# Reshaping a minibinder against a GGDEF domain-containing protein

The starting design is a helical minibinder of 92 residues that sits against an arginine-rich face of its target, a GGDEF domain-containing protein from an Oscillospiraceae bacterium.

Target sequence: MEKFPAGRTEAGLSAIKRDLKEAPAEKGAYFCDYETFKSLYRTQARLLMRSGRAVAVALLWLLDAKGRALSGPAAAPVVRLLKRDILLSLRRSDTVAACGDARFIAILPLTDCRNAERAMQRIARRFEGDCGQGGIQIIYKLGPVEPLEKLNPGSACPAAYRRS

Starting design: MTEEEKAFEELLKKSDEESIFEFLLQFSDGKKKKKLKKFAHKFHYEMAVYDSALDAIDYLYDAAETDSDKEREKLLKKAAKKIAKLFKEINQ

Modelled complex:
Amino acid sequence: MEKFPAGRTEAGLSAIKRDLKEAPAEKGAYFCDYETFKSLYRTQARLLMRSGRAVAVALLWLLDAKGRALSGPAAAPVVRLLKRDILLSLRRSDTVAACGDARFIAILPLTDCRNAERAMQRIARRFEGDCGQGGIQIIYKLGPVEPLEKLNPGSACPAAYRRS
Amino acid sequence: MTEEEKAFEELLKKSDEESIFEFLLQFSDGKKKKKLKKFAHKFHYEMAVYDSALDAIDYLYDAAETDSDKEREKLLKKAAKKIAKLFKEINQ
């Protein structure tokens, strides 16, 4: 592990905090690769053990006019559009990753089932306004993140709802 | 400058709930649903960075989608309240 930023004699917390500081953030949610997403998900499940605050996870993807998952290079422009619309419709504390062709997964901290559903509707409303291609549908599924130590208390949004 | 960009810039000049609501009432006519939708889209893009804007964004979209002029005006009033709160937070 690196103990000091390069070119500095300062060894304290202040120097490390400066190194860790995110540059001025873009609008919307934090986008990362799927491996980083998995680590962040685990962190959220661990935090949930202590906080008891609802966390939601959402999977979003696109279907073509025949109801089949959108894929391939011809879909790239609309997938980029979906990515932008997801990021701009979520909070800066939310995290998003791509997890397949035209598929995205999001972590929504401090968000119960009702508010997660509103967030998904907001994404859909924006995407429908931005997308000029007929027949493309946005689909989503959402549910609570389970706490690390939770064994089988019920798998649906009821746990997230209890904490609102 | 587009019509929705001009409308957004005009909105930014308002400082209280009543003036914001008066501004939003230009969209209360069902014949202007398309213009309201474009405005909601612009507002969403510009204000998404503020978590406190999300309710206002949702109310504007709801207003753009309803077929009831009465319900639209009610939703625009709710949006104005949230926008006033948002502007107060930004300026504080």

The binder's third helix brings His41, His44 and Tyr45 to the target's Arg126. Along its fourth helix, Asp51 and Leu54 rest on target Arg91, while Asp58, Asp62 and Glu65 form salt bridges across target Arg118, Arg122 and Arg125.

The structures and binding effects here, however plausible, are computed rather than measured. Each variant is made from the best design so far, called the reference, and compared with it.

## Tyr45Arg and Glu65His

Does a variant with Tyr45Arg and Glu65His bind better or worse than the starting design? Worse; predicted binding drops. In the reference, Tyr45 leans on target Arg126 and Glu65 pairs with target Arg125, but the variant finds no reliable placement. Losing the salt bridge may hurt, though the changes cannot be judged separately here.

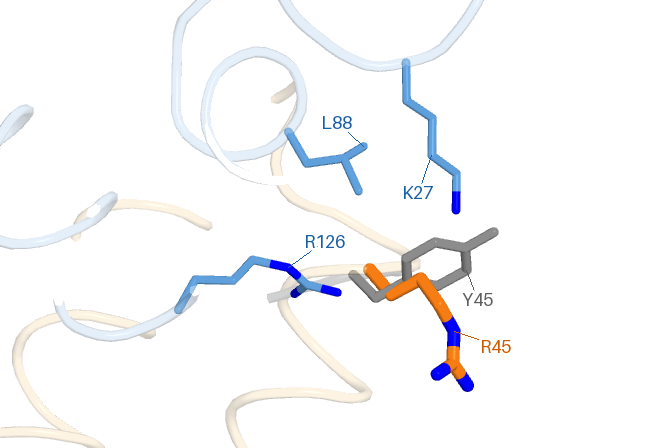
Tyr45Arg laid onto the earlier design's pose, with the old side chain gray, the new one orange and target Lys27, Leu88 and Arg126 blue. Dashes in these pictures mark polar contacts in a single prediction; the text goes by what most predictions agree on, which may be fewer bonds.

## His44Trp

If the His44Trp variant were built, would it beat the reference? Probably not; it is predicted to fall short. The binder's His44 hydrogen-bonds to target Ser89 and nestles against Arg122 and Arg126. With tryptophan, no clear binding arrangement emerges, suggesting that the larger ring suits this polar spot poorly.

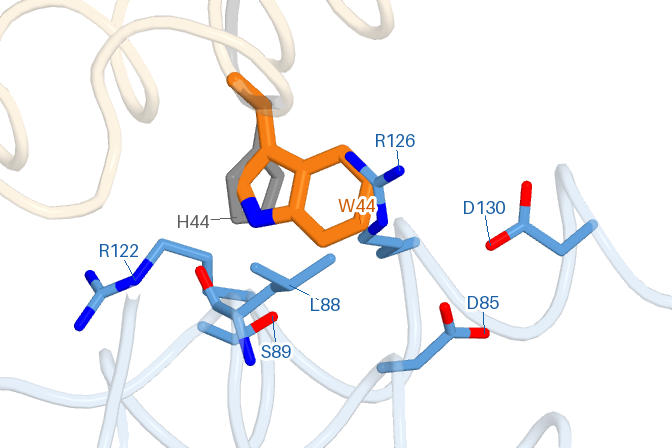
His44Trp laid onto the earlier pose, near target Ser89, Arg122 and Arg126.

## Asp62Trp

What does Asp62Trp do to binding? It leaves predicted binding about the same. The salt bridge to target Arg125 gives way to a ring lying against Arg118, and binder Asp58 stops packing against that arginine. The new contact may offset the losses, but the change is not kept.

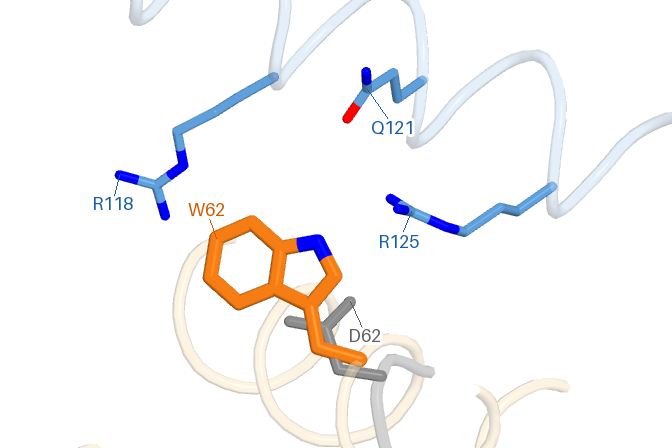
Asp62Trp beside target Arg118, Gln121 and Arg125.

## Leu54Phe

Is it true that Leu54Phe would leave binding unaffected? No, predicted binding rises. Leucine touches target Arg91 and Arg122, whereas phenylalanine also reaches Ser89 and Leu90. The flat ring seems to fill this patch better, even though binder His41 loses hydrogen bonds and Tyr45 leaves target Arg126. This variant becomes the reference.

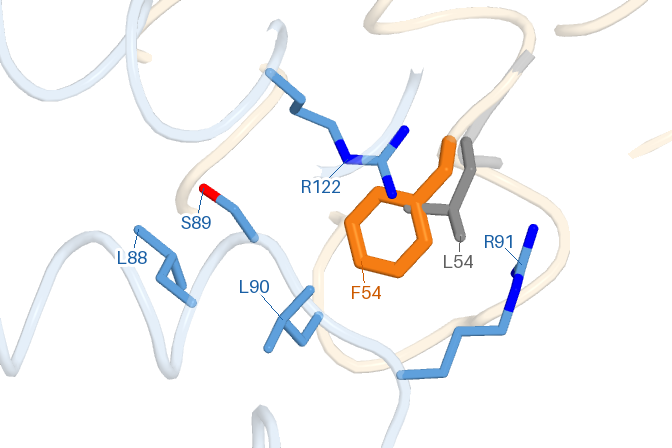
Leu54Phe among target Ser89, Leu90, Arg91 and Arg122.

## Ala48Leu

For someone weighing an order, is the Ala48Leu variant better or worse than the reference? Far worse; computed binding drops sharply. Ala48, in the binder's third helix, sits against target Leu88, and the leucine variant has no convincing docked position. There is probably room here for a methyl group and little more.

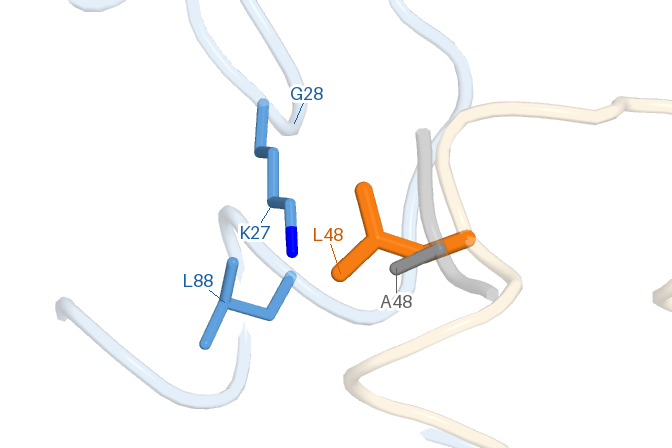
Ala48Leu near target Lys27, Gly28 and Leu88.

## Asp51Gln and Asp62Glu

Would a variant built with Asp51Gln and Asp62Glu outdo the reference? Probably not; it is predicted to fall far short. Binder Asp51 rests on target Arg91 and hydrogen-bonds to the Arg92 backbone, while Asp62 pairs with target Arg125. The variant cannot be placed reliably. Position 62 tolerated tryptophan earlier, which casts suspicion on Asp51Gln without isolating it.

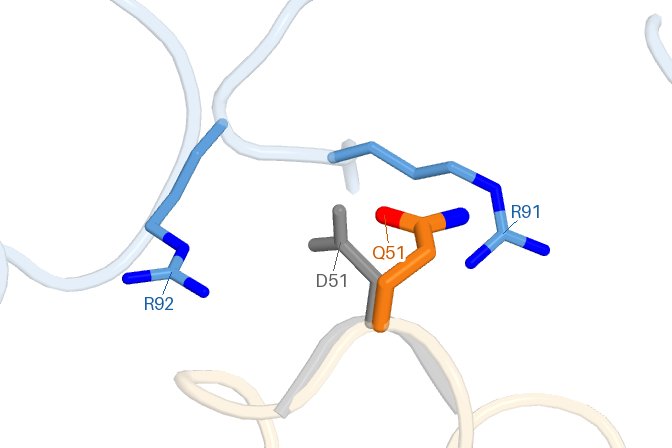
Asp51Gln laid onto the earlier pose, beside target Arg91 and Arg92.

## His41Ala

How does His41Ala affect binding? Modelled binding is essentially unchanged. The ring's contacts with target Arg126 and Gly129 go, but the binder's backbone still hydrogen-bonds to Arg126. Binder His44 gains a hydrogen bond to that arginine and Val49 meets target Arg92, perhaps compensating. The reference stays.

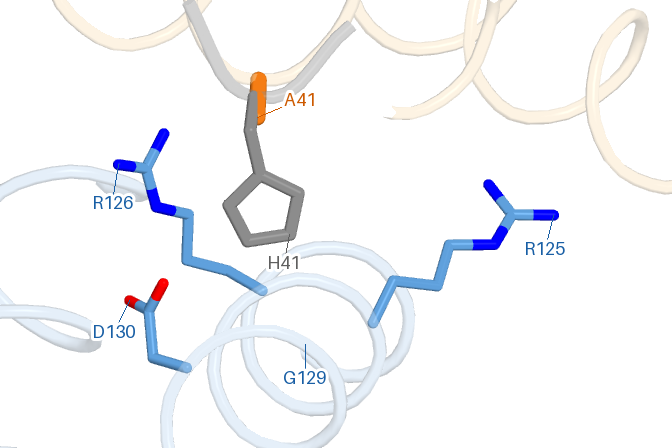
His41Ala near target Arg126, Gly129 and Asp130.

## His41Glu

Would His41Glu leave binding unaffected? Yes, essentially, according to the prediction. Glutamate also gives up the ring's packing and keeps the backbone hydrogen bond to target Arg126. It forms no salt bridge, so an acid is not automatically useful near arginines. Histidine is retained.

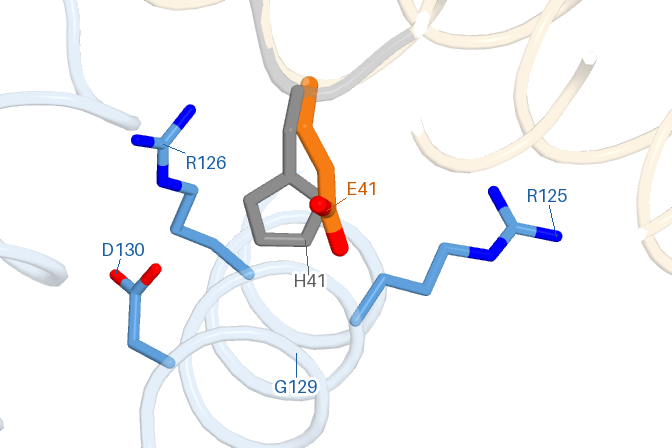
His41Glu near target Arg125, Arg126, Gly129 and Asp130.

## Phe54Pro

Does the Phe54Pro variant bind better or worse than the reference? Worse; predicted binding falls. Proline keeps contact with target Arg122 but loses Ser89, Leu90 and Arg91, and binder Asp51 also slips off Arg91. The small ring covers less surface and may disturb the fourth helix.

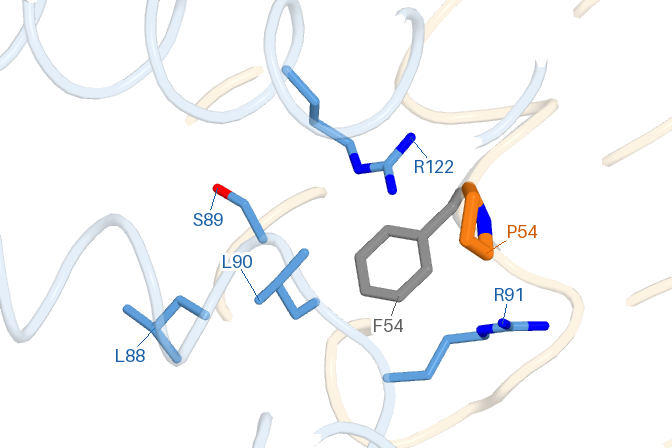
Phe54Pro with target Ser89, Leu90, Arg91 and Arg122.

## Ser52Val and Glu65Arg

Assuming Ser52Val and Glu65Arg were made together, would they beat the reference? Probably not; the variant is expected to fall far short. Binder Ser52 has no lasting target contact, while Glu65 lies against target Arg125 in a salt bridge. No dependable complex emerges after the changes. Repulsion between arginines is a plausible cause, though valine, a poor helix former, may contribute.

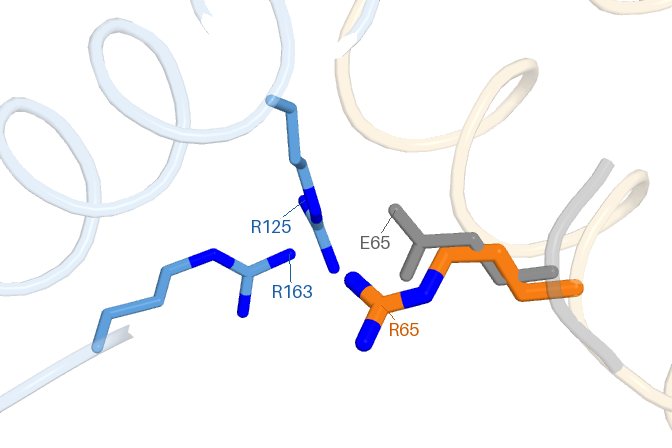
Glu65Arg laid onto the earlier pose, near target Arg125 and Arg163.

## Phe87Leu

What is the effect of Phe87Leu? It enhances predicted binding. Position 87 lies in the binder's fifth helix, and neither side chain consistently touches the target, so contacts do not explain the gain. The binder's own packing might be involved. The change joins Leu54Phe in the reference.

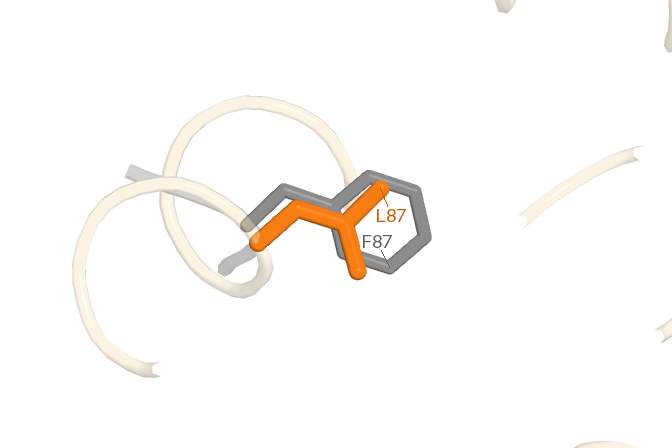
Phe87Leu, with no target residue close enough to draw.

## Asp51Gln and Asp62Glu with Leu87 in place

Is binding unaffected when Asp51Gln and Asp62Glu are made on this reference? No, predicted binding drops steeply. Binder Asp51 again holds target Arg91 and the Arg92 backbone, and Asp62 now bridges target Arg118 and Arg125. The variant has no settled placement. Both replacements are longer and one removes a charge, so either could spoil the fit.

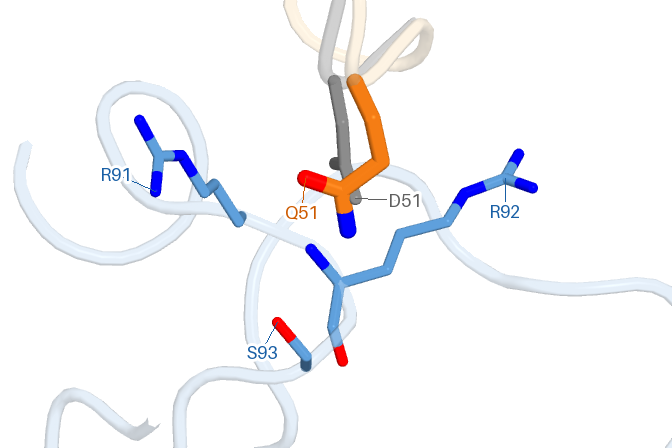
Asp51Gln beside target Arg91, Arg92 and Ser93.

## Tyr45Arg

Is Tyr45Arg on its own better or worse than the reference? Better; computed binding improves. In this reference, Tyr45 touches target Leu88 and its backbone hydrogen-bonds to target Lys27. Arginine instead forms a salt bridge with target Asp130, which apparently outweighs sitting near the positive Arg126. The backbone of binder His44 also replaces that of His41 in bonding to Arg126.

The change is carried forward. The earlier drop may therefore have come from Glu65His, although the reference has changed since then.

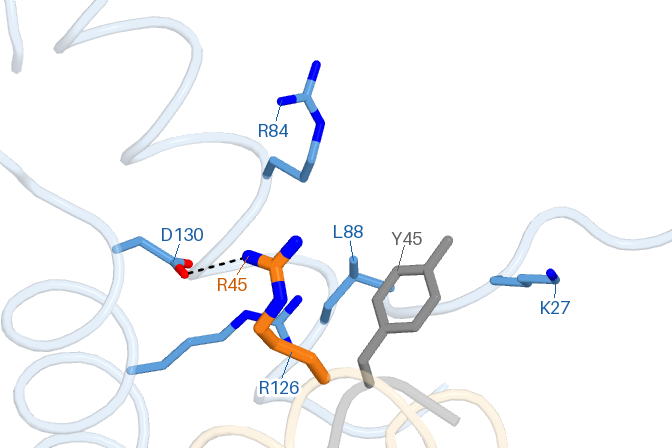
Tyr45Arg among target Lys27, Leu88, Arg126 and Asp130.

## Phe54Trp

If built, would the Phe54Trp variant surpass the reference? Probably not; it is predicted to be far weaker. Tryptophan touches the same target residues as phenylalanine, but binder His41 and His44 lose hydrogen bonds with target Arg126, and His44 loses its bond to the target's Leu88 backbone. The extra bulk may push the third helix out of position.

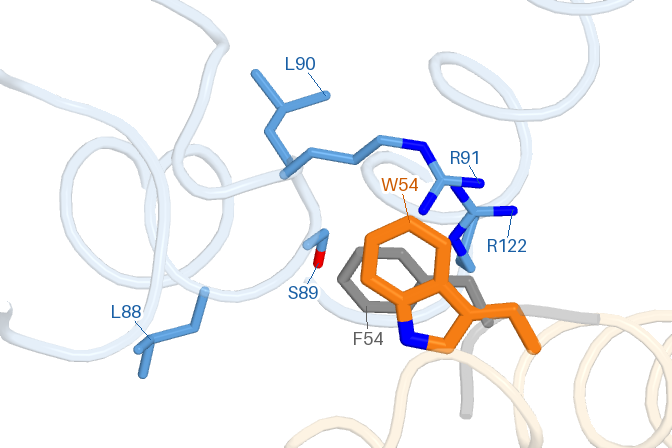
Phe54Trp among target Ser89, Leu90, Arg91 and Arg122.

## His41Arg

What does His41Arg do to binding? It severely impairs modelled binding. Binder His41 now lies against target Arg126, Gly129 and Asp130, hydrogen-bonding to Asp130 and the Arg126 backbone. Arginine keeps only the Gly129 contact. Since alanine and glutamate were tolerated in an earlier reference, the trouble may be a long, positive side chain near target Arg126 and the binder's new Arg45.

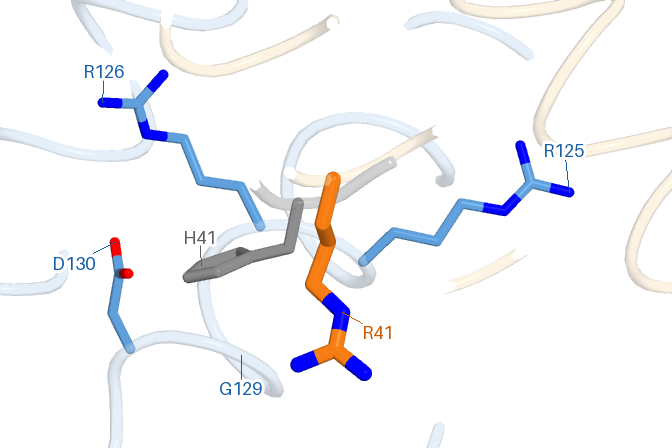
His41Arg near target Arg125, Arg126, Gly129 and Asp130.

## Val49Gly and Lys82Glu

Would Val49Gly with Lys82Glu leave binding as it is? No, binding is predicted to rise. Val49, in a binder loop, presses on target Lys27, which glycine only grazes. Binder position 82 makes no persistent target contact either way. The contacts offer no clear explanation; a more flexible loop or a more negative binder could each help. Both changes are kept.

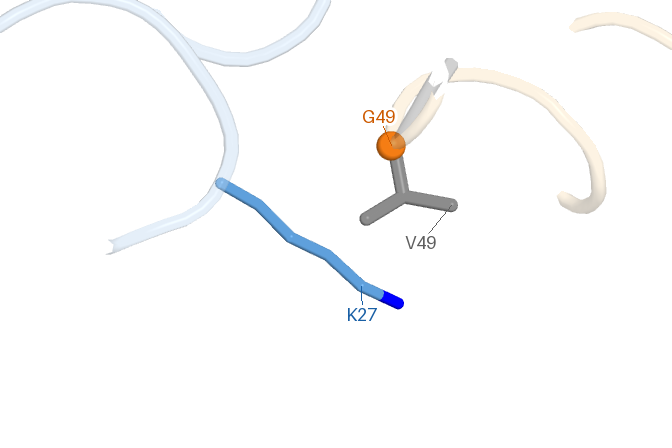
Val49Gly beside target Lys27.

## The design with Tyr45Arg, Val49Gly, Leu54Phe, Lys82Glu and Phe87Leu

The best design overall carries these five changes. Its computed interface is well defined, and it is predicted to bind far better than the starting design.

Final design: MTEEEKAFEELLKKSDEESIFEFLLQFSDGKKKKKLKKFAHKFHREMAGYDSAFDAIDYLYDAAETDSDKEREKLLKKAAKEIAKLLKEINQ

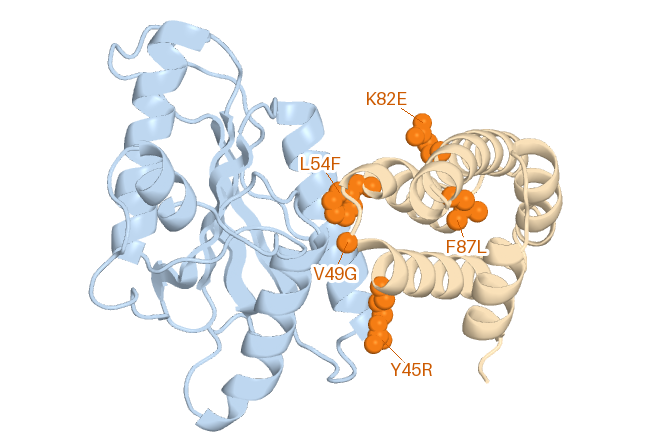
The whole final complex, with the target pale blue, the binder pale orange and the side chains that differ from the start as orange spheres.

## What this target wants from a binder

The predictions favor acids along the binder's fourth helix: Asp51 at the target's Arg91–Arg92 loop, Asp58 between target Arg118 and Arg122, and Asp62 and Glu65 at target Arg125. Binder Ile57 and Tyr61 add packing against Arg122 and Arg125. At position 54, phenylalanine does better than leucine, proline or tryptophan.

On the third helix, they favor histidine at 44 to hydrogen-bond with target Ser89, a small residue at 48 against target Leu88, and arginine at 45 to reach target Asp130. Leu87, and Gly49 together with Glu82, also improve predicted binding despite little or no target contact.

The predictions argue against extra bulk at binder positions 44 and 48, arginine at 41, and the paired changes that remove the acid at 51 or 65. Charge appears to work locally: even on this positive face, a binder arginine can help where it has an acidic partner.